Q: The target is a Methyltransf_25 domain-containing protein from Ascaridoidea: MVTYAVPVKGITGSILTRLNAHQTRHLEYAAVEALKIAASDNILEIGYGRGDGIGYAYEKIKSSDGMIFGTDRSRYMEEVVRNRFCVEIVEEGKIRLDRAVHLSNLPYPSDFSSGIFHVDNYYFWGNQMRDICWDLCRVLKPGGRIV

The starting antibody Fv, with heavy (HC) and light (LC) chains each numbered sequentially, is: VH: QVQLQESGPGLVAPSQSLSITCTVSGFKRSKAPFNWVRQPPGKGLEWLGMIGLSGTTYYNSALKSRLSISKDNSKSQVFLKMNSLHTDDTARYYCARQINFSLAYWGQGTTVTVSS VL: DIVLTQSPASLSASVGETVTITCRASGNRDYDVAWYQQKQGKSPQLLVYYTDKLMDGVPSRFSGSGSGTQYSLKINSLQPDDFGSYYCQHSYPPWTFGGGTKLEIK

In silico complex, binder last:
Amino acid sequence: MVTYAVPVKGITGSILTRLNAHQTRHLEYAAVEALKIAASDNILEIGYGRGDGIGYAYEKIKSSDGMIFGTDRSRYMEEVVRNRFCVEIVEEGKIRLDRAVHLSNLPYPSDFSSGIFHVDNYYFWGNQMRDICWDLCRVLKPGGRIV
Amino acid sequence: QVQLQESGPGLVAPSQSLSITCTVSGFKRSKAPFNWVRQPPGKGLEWLGMIGLSGTTYYNSALKSRLSISKDNSKSQVFLKMNSLHTDDTARYYCARQINFSLAYWGQGTTVTVSS
Amino acid sequence: DIVLTQSPASLSASVGETVTITCRASGNRDYDVAWYQQKQGKSPQLLVYYTDKLMDGVPSRFSGSGSGTQYSLKINSLQPDDFGSYYCQHSYPPWTFGGGTKLEIK
């Protein structure tokens, strides 16, 4: 699937990314359920796409002050998700999207997140797998989960 | 129109506590994180802490043992309490509303002087 | 904790000049900063969020940039109304402020 990982815009890009999100939706739901998220948790999604995973995770934390963090390579997807969750990002501060130029150098403190999830994102990590996993482990709290 | 109004004691003796109230009004959406920031005379801004929508608090690590932030949603008020005051706690204290993870709305601030 | 070091601490410039204020983070991560202007006797005003996004109503002669540990606020074609103090802030926990830069117009 090419379009959601590439800066594709307009109606064609929107249609293709919506079709891809539909195909991966239940995997994102399952990943979020596997994290066993509490309402005060800080949760990171790598490669959030059109934001279905962000949305599932937000539902778990919305009753308290947990936060959902997301990074995606596509600026188009960032714009889509900022529009989708405008209030939650702008006003509430419960969803934050960060442009992580390097997944091995994430902007988050050590021992910050209770859970990290991704759906089909590791295909883009290439020969940086060890360095990326090192930084994910750094961000993850002791006893936290990666799915 | 005043959307954030700080009200504090003005003059406080050392070793005592200060309490400052931020009264919030005029926002279309009232739910947002709120921050406290102070500025000693002639000096820069110092972040003190924040309170989230459901009451979770985060504090400046250097001051954490002396700070308490709370709120009363029914009165649209946010509170700052600081214990064991020193003269170098003399500052203008601001409350600020967070938008886009930045402090977009500021009160006028209230000056607290810690002096014998 | 993250320390933000602003430079210069103060500077003087003439109307019409372009100035750049810098903010360096002590960490080694890809952070974001906000920039604030504070005129004497007034509350701070947010100029830039997310490193390079201008607040509504801020003149386009202001621009933010940077990544990693180095950030800048650039003010093109200085106006008399631009003098005051400028602060960067880490826009992520902890919300640490830089030490400030005082801009004086000649």

A: All structures and binding effects here are predicted rather than measured.

Q: What does HC Gly52→Tyr/Gly55→Glu/Arg97→Tyr do in the first round?

A: HC Gly52 grazes target Asp65, HC Gly55 hydrogen-bonds to it through the backbone, and HC Arg97 forms a salt bridge with target Glu91. The variant ranks far worse, with no reliable pose. Crowding, repulsion near Asp65 or the missing bridge could each be responsible.

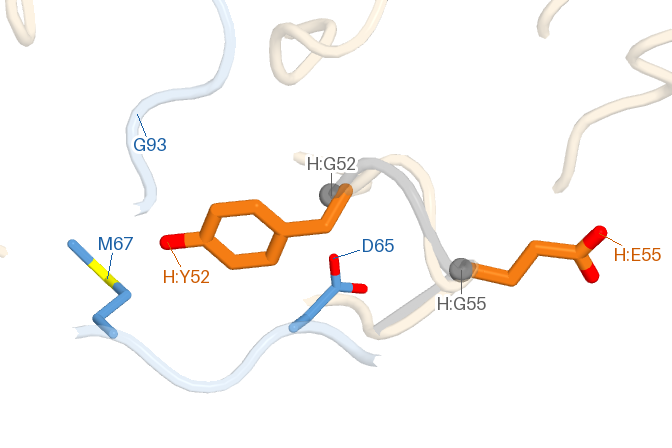
HC Gly52→Tyr/Gly55→Glu is overlaid on the parent pose near target Asp65, with old side chains gray, new ones orange and target residues blue. Each close-up shows one of several predicted models, with close polar atoms joined by dashes; the description keeps to bonds found in a majority of the models.

Q: What about HC Ser54→Thr with LC Arg29→Lys/Tyr92→Ile?

A: HC Ser54 meets target Ser64 and Asp65, LC Arg29 pairs with target Asp135, and LC Tyr92 lies against target Phe69, Arg96, Tyr108 and Pro109. This combination ranks worse. Threonine adds a hydrogen bond to Asp65, but lysine loses the salt bridge and isoleucine keeps only Phe69 and Tyr108. The LC losses probably outweigh the gain.

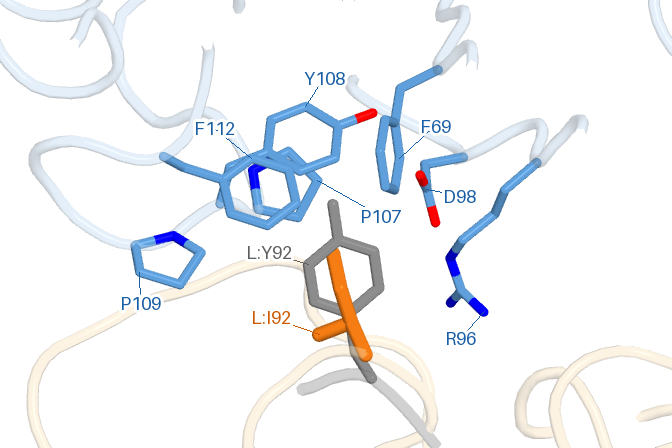
LC Tyr92→Ile is shown with target Phe69, Arg96 and Tyr108.

Q: And HC Arg29→Met with LC Asn28→Ser/Asp30→Tyr?

A: HC Arg29 rests on target Val87 and Glu91, while both LC residues skim the loop around target Asn105. The change is computed to be unfavorable. Tyrosine reaches target Pro109, but methionine and serine find no lasting partner, which may explain the drop.

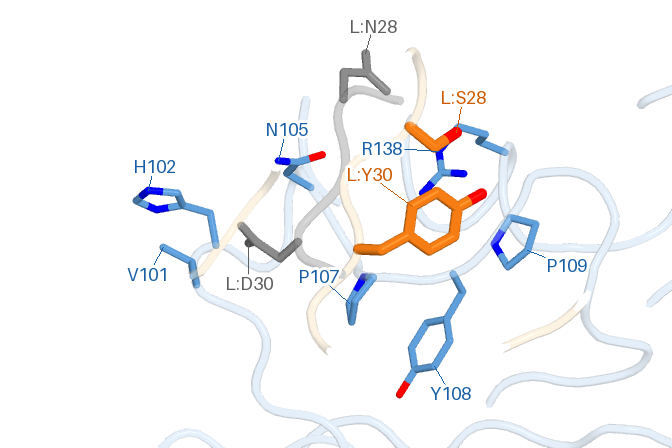
LC Asn28→Ser/Asp30→Tyr appears beside target Asn105 and Pro109.

Q: How does HC Pro33→Lys/Ser54→Lys/Phe101→Trp fare?

A: HC Pro33 touches target Glu92, HC Ser54 meets target Ser64 and Asp65, and HC Phe101, in CDR-H3, sits among target Met67, Gly93, Ile95 and Arg96. It ranks better and becomes the parent sequence.

Tryptophan keeps that packing, reaches target Phe69 and hydrogen-bonds to the target backbone at Ile89 and Ile95. HC Lys33 bonds to the backbone of target Gly93, and HC Lys54 extends to target Ser63. Unlike phenylalanine and proline, tryptophan and lysine carry donors for backbone carbonyls. That plausibly helps, though no single mutation can be credited.

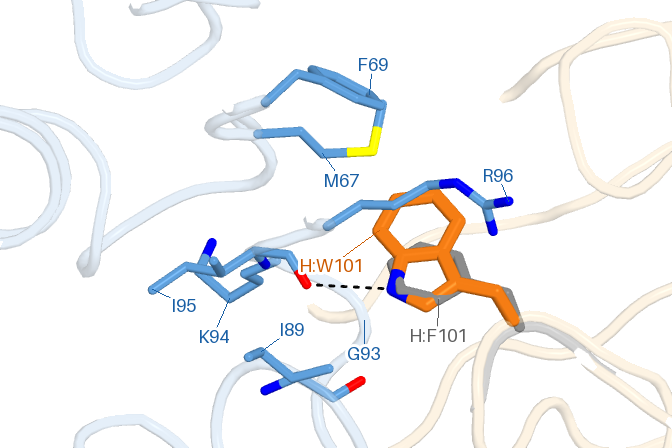
HC Phe101→Trp is shown among target Met67, Ile89, Ile95 and Arg96.

Q: What comes of HC Lys33→Met/Leu53→Ile/Gly55→Phe?

A: HC Lys33 bonds to target Gly93, while HC Leu53 and Gly55 hold target Asp65 through their backbones. The result ranks far worse. The Asp65 bonds survive, but methionine loses the Gly93 bond and HC Trp101 lets go of target Ile95. Replacing glycine may also strain CDR-H2.

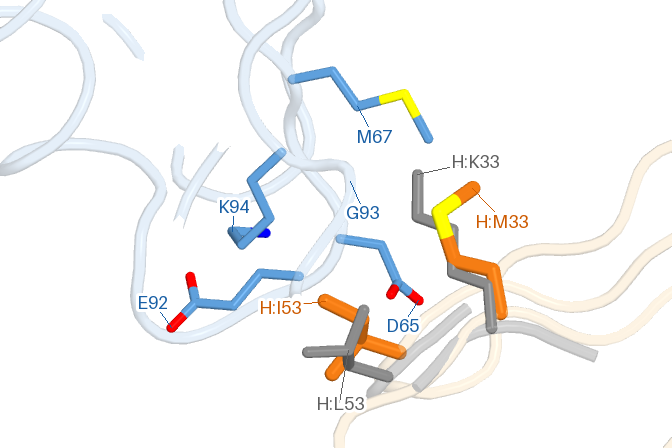
HC Lys33→Met/Leu53→Ile appears with target Asp65, Glu92 and Gly93.

Q: What happens with LC Arg29→Asp/Asp30→Glu/Tyr92→Asn?

A: In this parent sequence, LC Arg29 lies along target Asn105 to Pro107 and Arg138. LC Asp30 bonds to the target backbone at Val101, His102 and Asn105, and LC Tyr92 to target Arg96 and Asp98. The set is computed to be strongly unfavorable. Its placement is too uncertain for contacts to explain why.

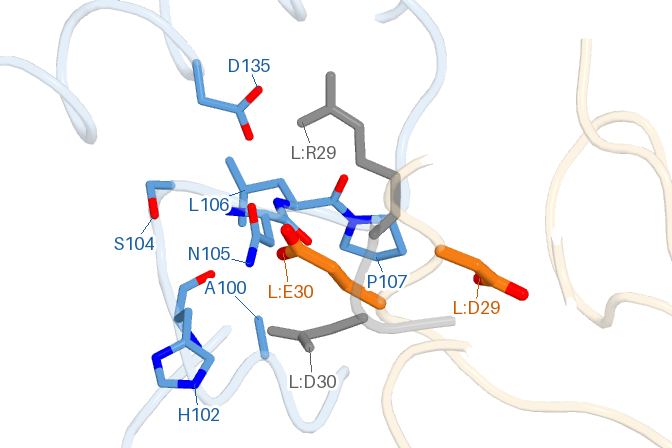
LC Arg29→Asp/Asp30→Glu is overlaid on the parent pose near target His102, Asn105 and Asp135.

Q: And LC Ser91→Asn/Tyr92→Phe/Pro93→Ile, all in CDR-L3?

A: The LC Ser91 backbone bonds to target Arg96, LC Tyr92 bonds to target Arg96 and Asp98, and LC Pro93 brushes target Pro109 and Phe112. This round ranks better, giving a new parent sequence.

Asparagine keeps the backbone bond. Phenylalanine gives up the hydroxyl's bonds and nestles against target Phe69, Arg96, Tyr108 and Phe112, while isoleucine also covers Phe112. Nonpolar side chains seem to suit this aromatic patch, even though LC Asp32 loses its salt bridge to Arg96.

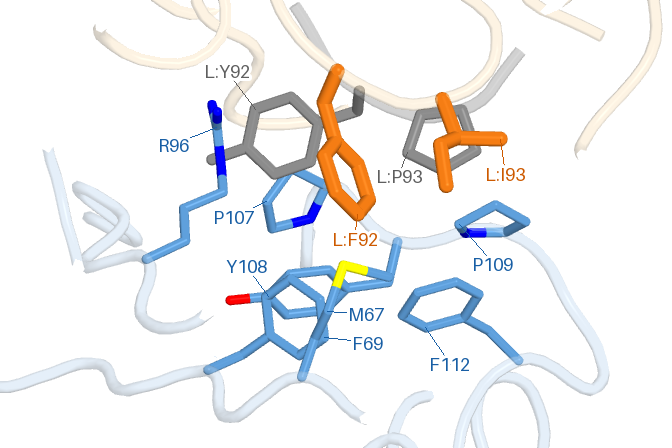
LC Tyr92→Phe/Pro93→Ile is shown with target Phe69, Tyr108 and Phe112.

Q: How about HC Thr56→Ser/Ile99→Leu with LC Met55→Ala?

A: HC Thr56 hydrogen-bonds to target Asp65, HC Ile99 leans on target Glu91, and LC Met55 has no stable contact. The ranking is essentially unchanged, so the parent sequence stays. Serine preserves the bonds and leucine adds target Val90, suggesting these conservative swaps are tolerated.

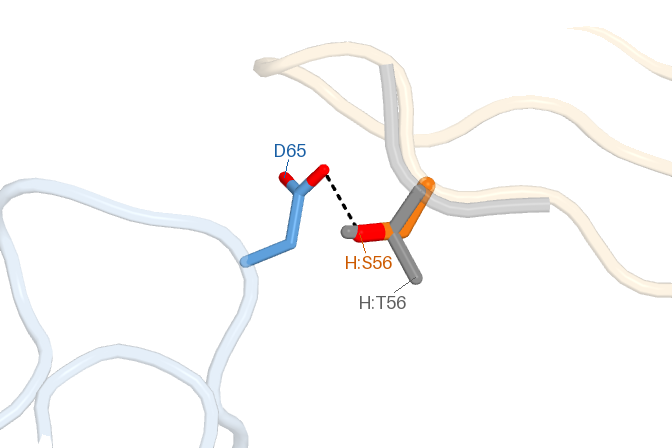
HC Thr56→Ser appears beside target Asp65.

Q: Where does HC Lys33→Arg/Lys54→Asp with LC Asp30→Ser land?

A: HC Lys33 engages target Gly93, HC Lys54 meets target Ser64 and Asp65, and LC Asp30 grips the loop around target His102. It ranks worse. Arginine keeps the Gly93 bond and aspartate bonds to Ser64, but serine abandons the loop bonds. That loss, or a new acid beside Asp65, could be the cost.

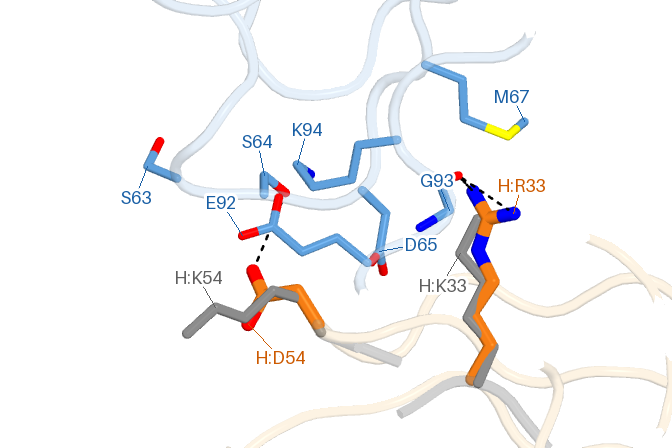
HC Lys33→Arg/Lys54→Asp is shown with target Ser64, Asp65 and Gly93.

Q: What of HC Leu53→Lys/Trp101→His with LC Phe92→Val?

A: The HC Leu53 backbone bonds to target Asp65, HC Trp101 lies by target Met67 and Ile95, and LC Phe92 covers the aromatic patch. These mutations are computed to be strongly unfavorable, and no dependable pose emerges. Shrinking two large aromatic side chains is a possible cause.

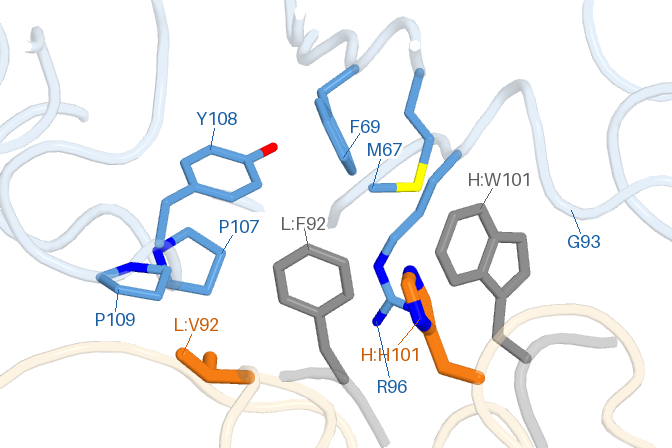
HC Trp101→His and LC Phe92→Val are overlaid on the parent pose near target Met67, Phe69 and Arg96.

Q: Suppose HC Thr56→Ser/Ile99→Leu comes with LC Arg29→Ile?

A: The HC residues touch target Asp65 and Glu91 as before. LC Arg29 now pairs with target Asp135 and bonds to the backbone of target Leu106. This version ranks worse. Isoleucine only grazes target Pro107, and neighboring LC Asp30 loses bonds too. Since the HC pair appeared harmless earlier, removing the arginine is the likely cause.

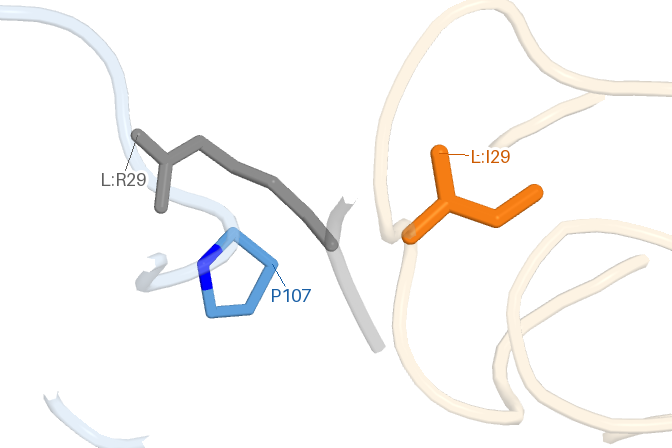
LC Arg29→Ile is shown near target Pro107, with the parent overlaid on the new pose.

Q: What does HC Gly52→Lys with LC Asp32→Ile/Ile93→Leu do?

A: HC Gly52 skims target Asp65, LC Asp32 sits near the similarly charged target Asp98, and LC Ile93 covers target Phe112. The variant ranks far worse. Lysine contacts target Asp65 and Met67, and isoleucine contacts Asp98, but leucine leaves Phe112 and HC Trp101 loses its bond to target Ile89. Those losses may outweigh any relief from repulsion.

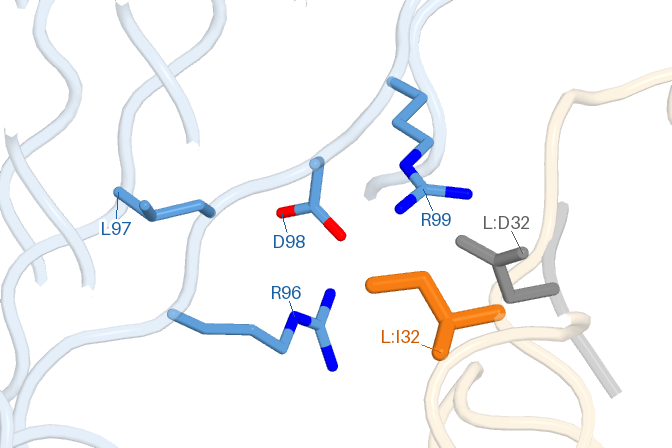
LC Asp32→Ile appears beside target Arg96 and Asp98.

Q: And HC Tyr58→Trp/Asn100→Val with LC Arg29→Phe?

A: HC Tyr58 rests on target Met67, HC Asn100 shares a backbone bond with target Val90, and LC Arg29 holds target Leu106 and Asp135. The computed effect is strongly unfavorable. Valine keeps the backbone bond, but tryptophan scarcely reaches Met67. Phenylalanine lies along the target loop without arginine's polar bonds, and LC Asp30 loses its own, so a loosened CDR-L1 probably contributes.

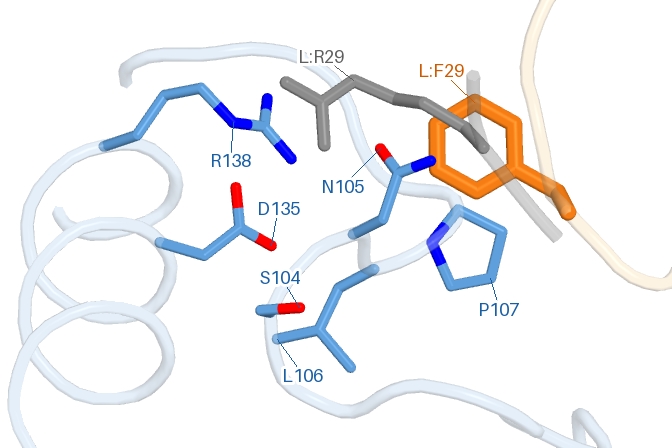
LC Arg29→Phe is shown with target Leu106, Pro107 and Asp135.

Q: How does HC Lys31→Ser/Trp101→Asn with LC Asp30→Ser compare?

A: HC Lys31 forms a salt bridge with target Glu92, HC Trp101 bonds to target Ile89 and Ile95, and LC Asp30 holds the loop around target His102. It ranks far worse. All three replacements make only glancing contact, presumably because they lack the reach or charge of the originals.

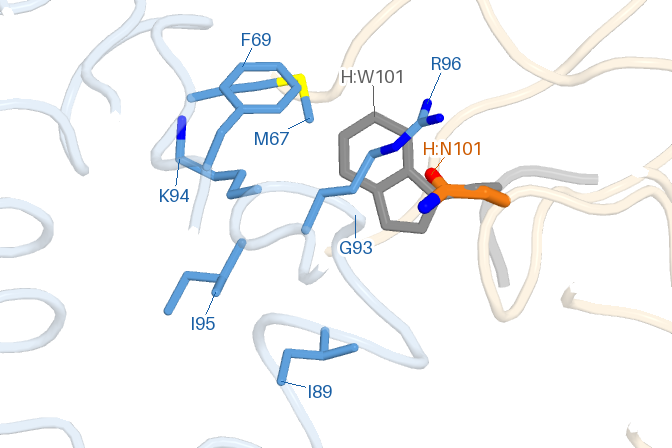
HC Trp101→Asn appears among target Met67, Ile89, Ile95 and Arg96.

Q: What about LC Arg29→Glu/Tyr50→Phe/Phe92→Met?

A: LC Arg29 pairs with target Asp135 but sits near the positive target Arg138. LC Tyr50 touches target Arg82 and Arg96, and LC Phe92 covers the aromatic patch. The round is computed to be unfavorable. Glutamate bridges to Arg138 but gives up target Asp135 and Leu106, phenylalanine loses Arg82, and methionine keeps the same partners. The new bridge apparently cannot compensate.

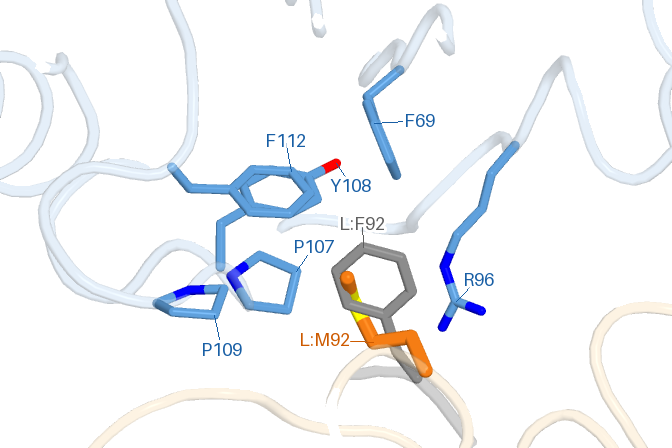
LC Phe92→Met is shown with target Phe69, Tyr108 and Phe112.

Q: Which design ranks best overall?

A: The one carrying HC Pro33→Lys/Ser54→Lys/Phe101→Trp and LC Ser91→Asn/Tyr92→Phe/Pro93→Ile. It ranks far better than the start, and its interface is predicted with confidence.

Its sequence is: VH: QVQLQESGPGLVAPSQSLSITCTVSGFKRSKAKFNWVRQPPGKGLEWLGMIGLKGTTYYNSALKSRLSISKDNSKSQVFLKMNSLHTDDTARYYCARQINWSLAYWGQGTTVTVSS VL: DIVLTQSPASLSASVGETVTITCRASGNRDYDVAWYQQKQGKSPQLLVYYTDKLMDGVPSRFSGSGSGTQYSLKINSLQPDDFGSYYCQHNFIPWTFGGGTKLEIK

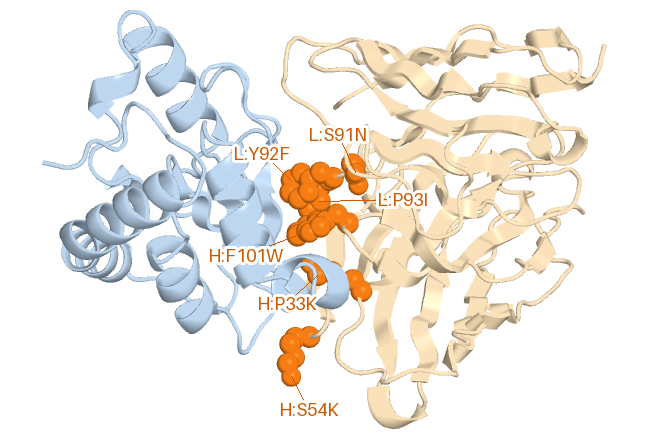
The whole complex shows the target in pale blue, the binder in pale orange and the mutated side chains as orange spheres.

Q: What does this target want from a binder?

A: The predictions favor tryptophan at HC 101, combining broad packing with bonds to the target backbone, and a donor such as lysine at HC 33. For the aromatic patch of target Phe69, Tyr108 and Phe112, they favor nonpolar LC Phe92 and Ile93.

Around that center, they favor polar partners: HC Lys31 and Arg97 for target Glu92 and Glu91, LC Arg29 for target Asp135, and LC Asp30 for the backbone around target His102. Target Asp65 is held by the CDR-H2 backbone and a hydroxyl at HC 56, where threonine or serine seems to serve.

They disfavor variants that enlarge HC Gly52 or Gly55, shrink HC Trp101, remove the ring at LC 92 or replace LC Arg29, even with lysine. Because the mutations come in groups, each of these preferences is an inference.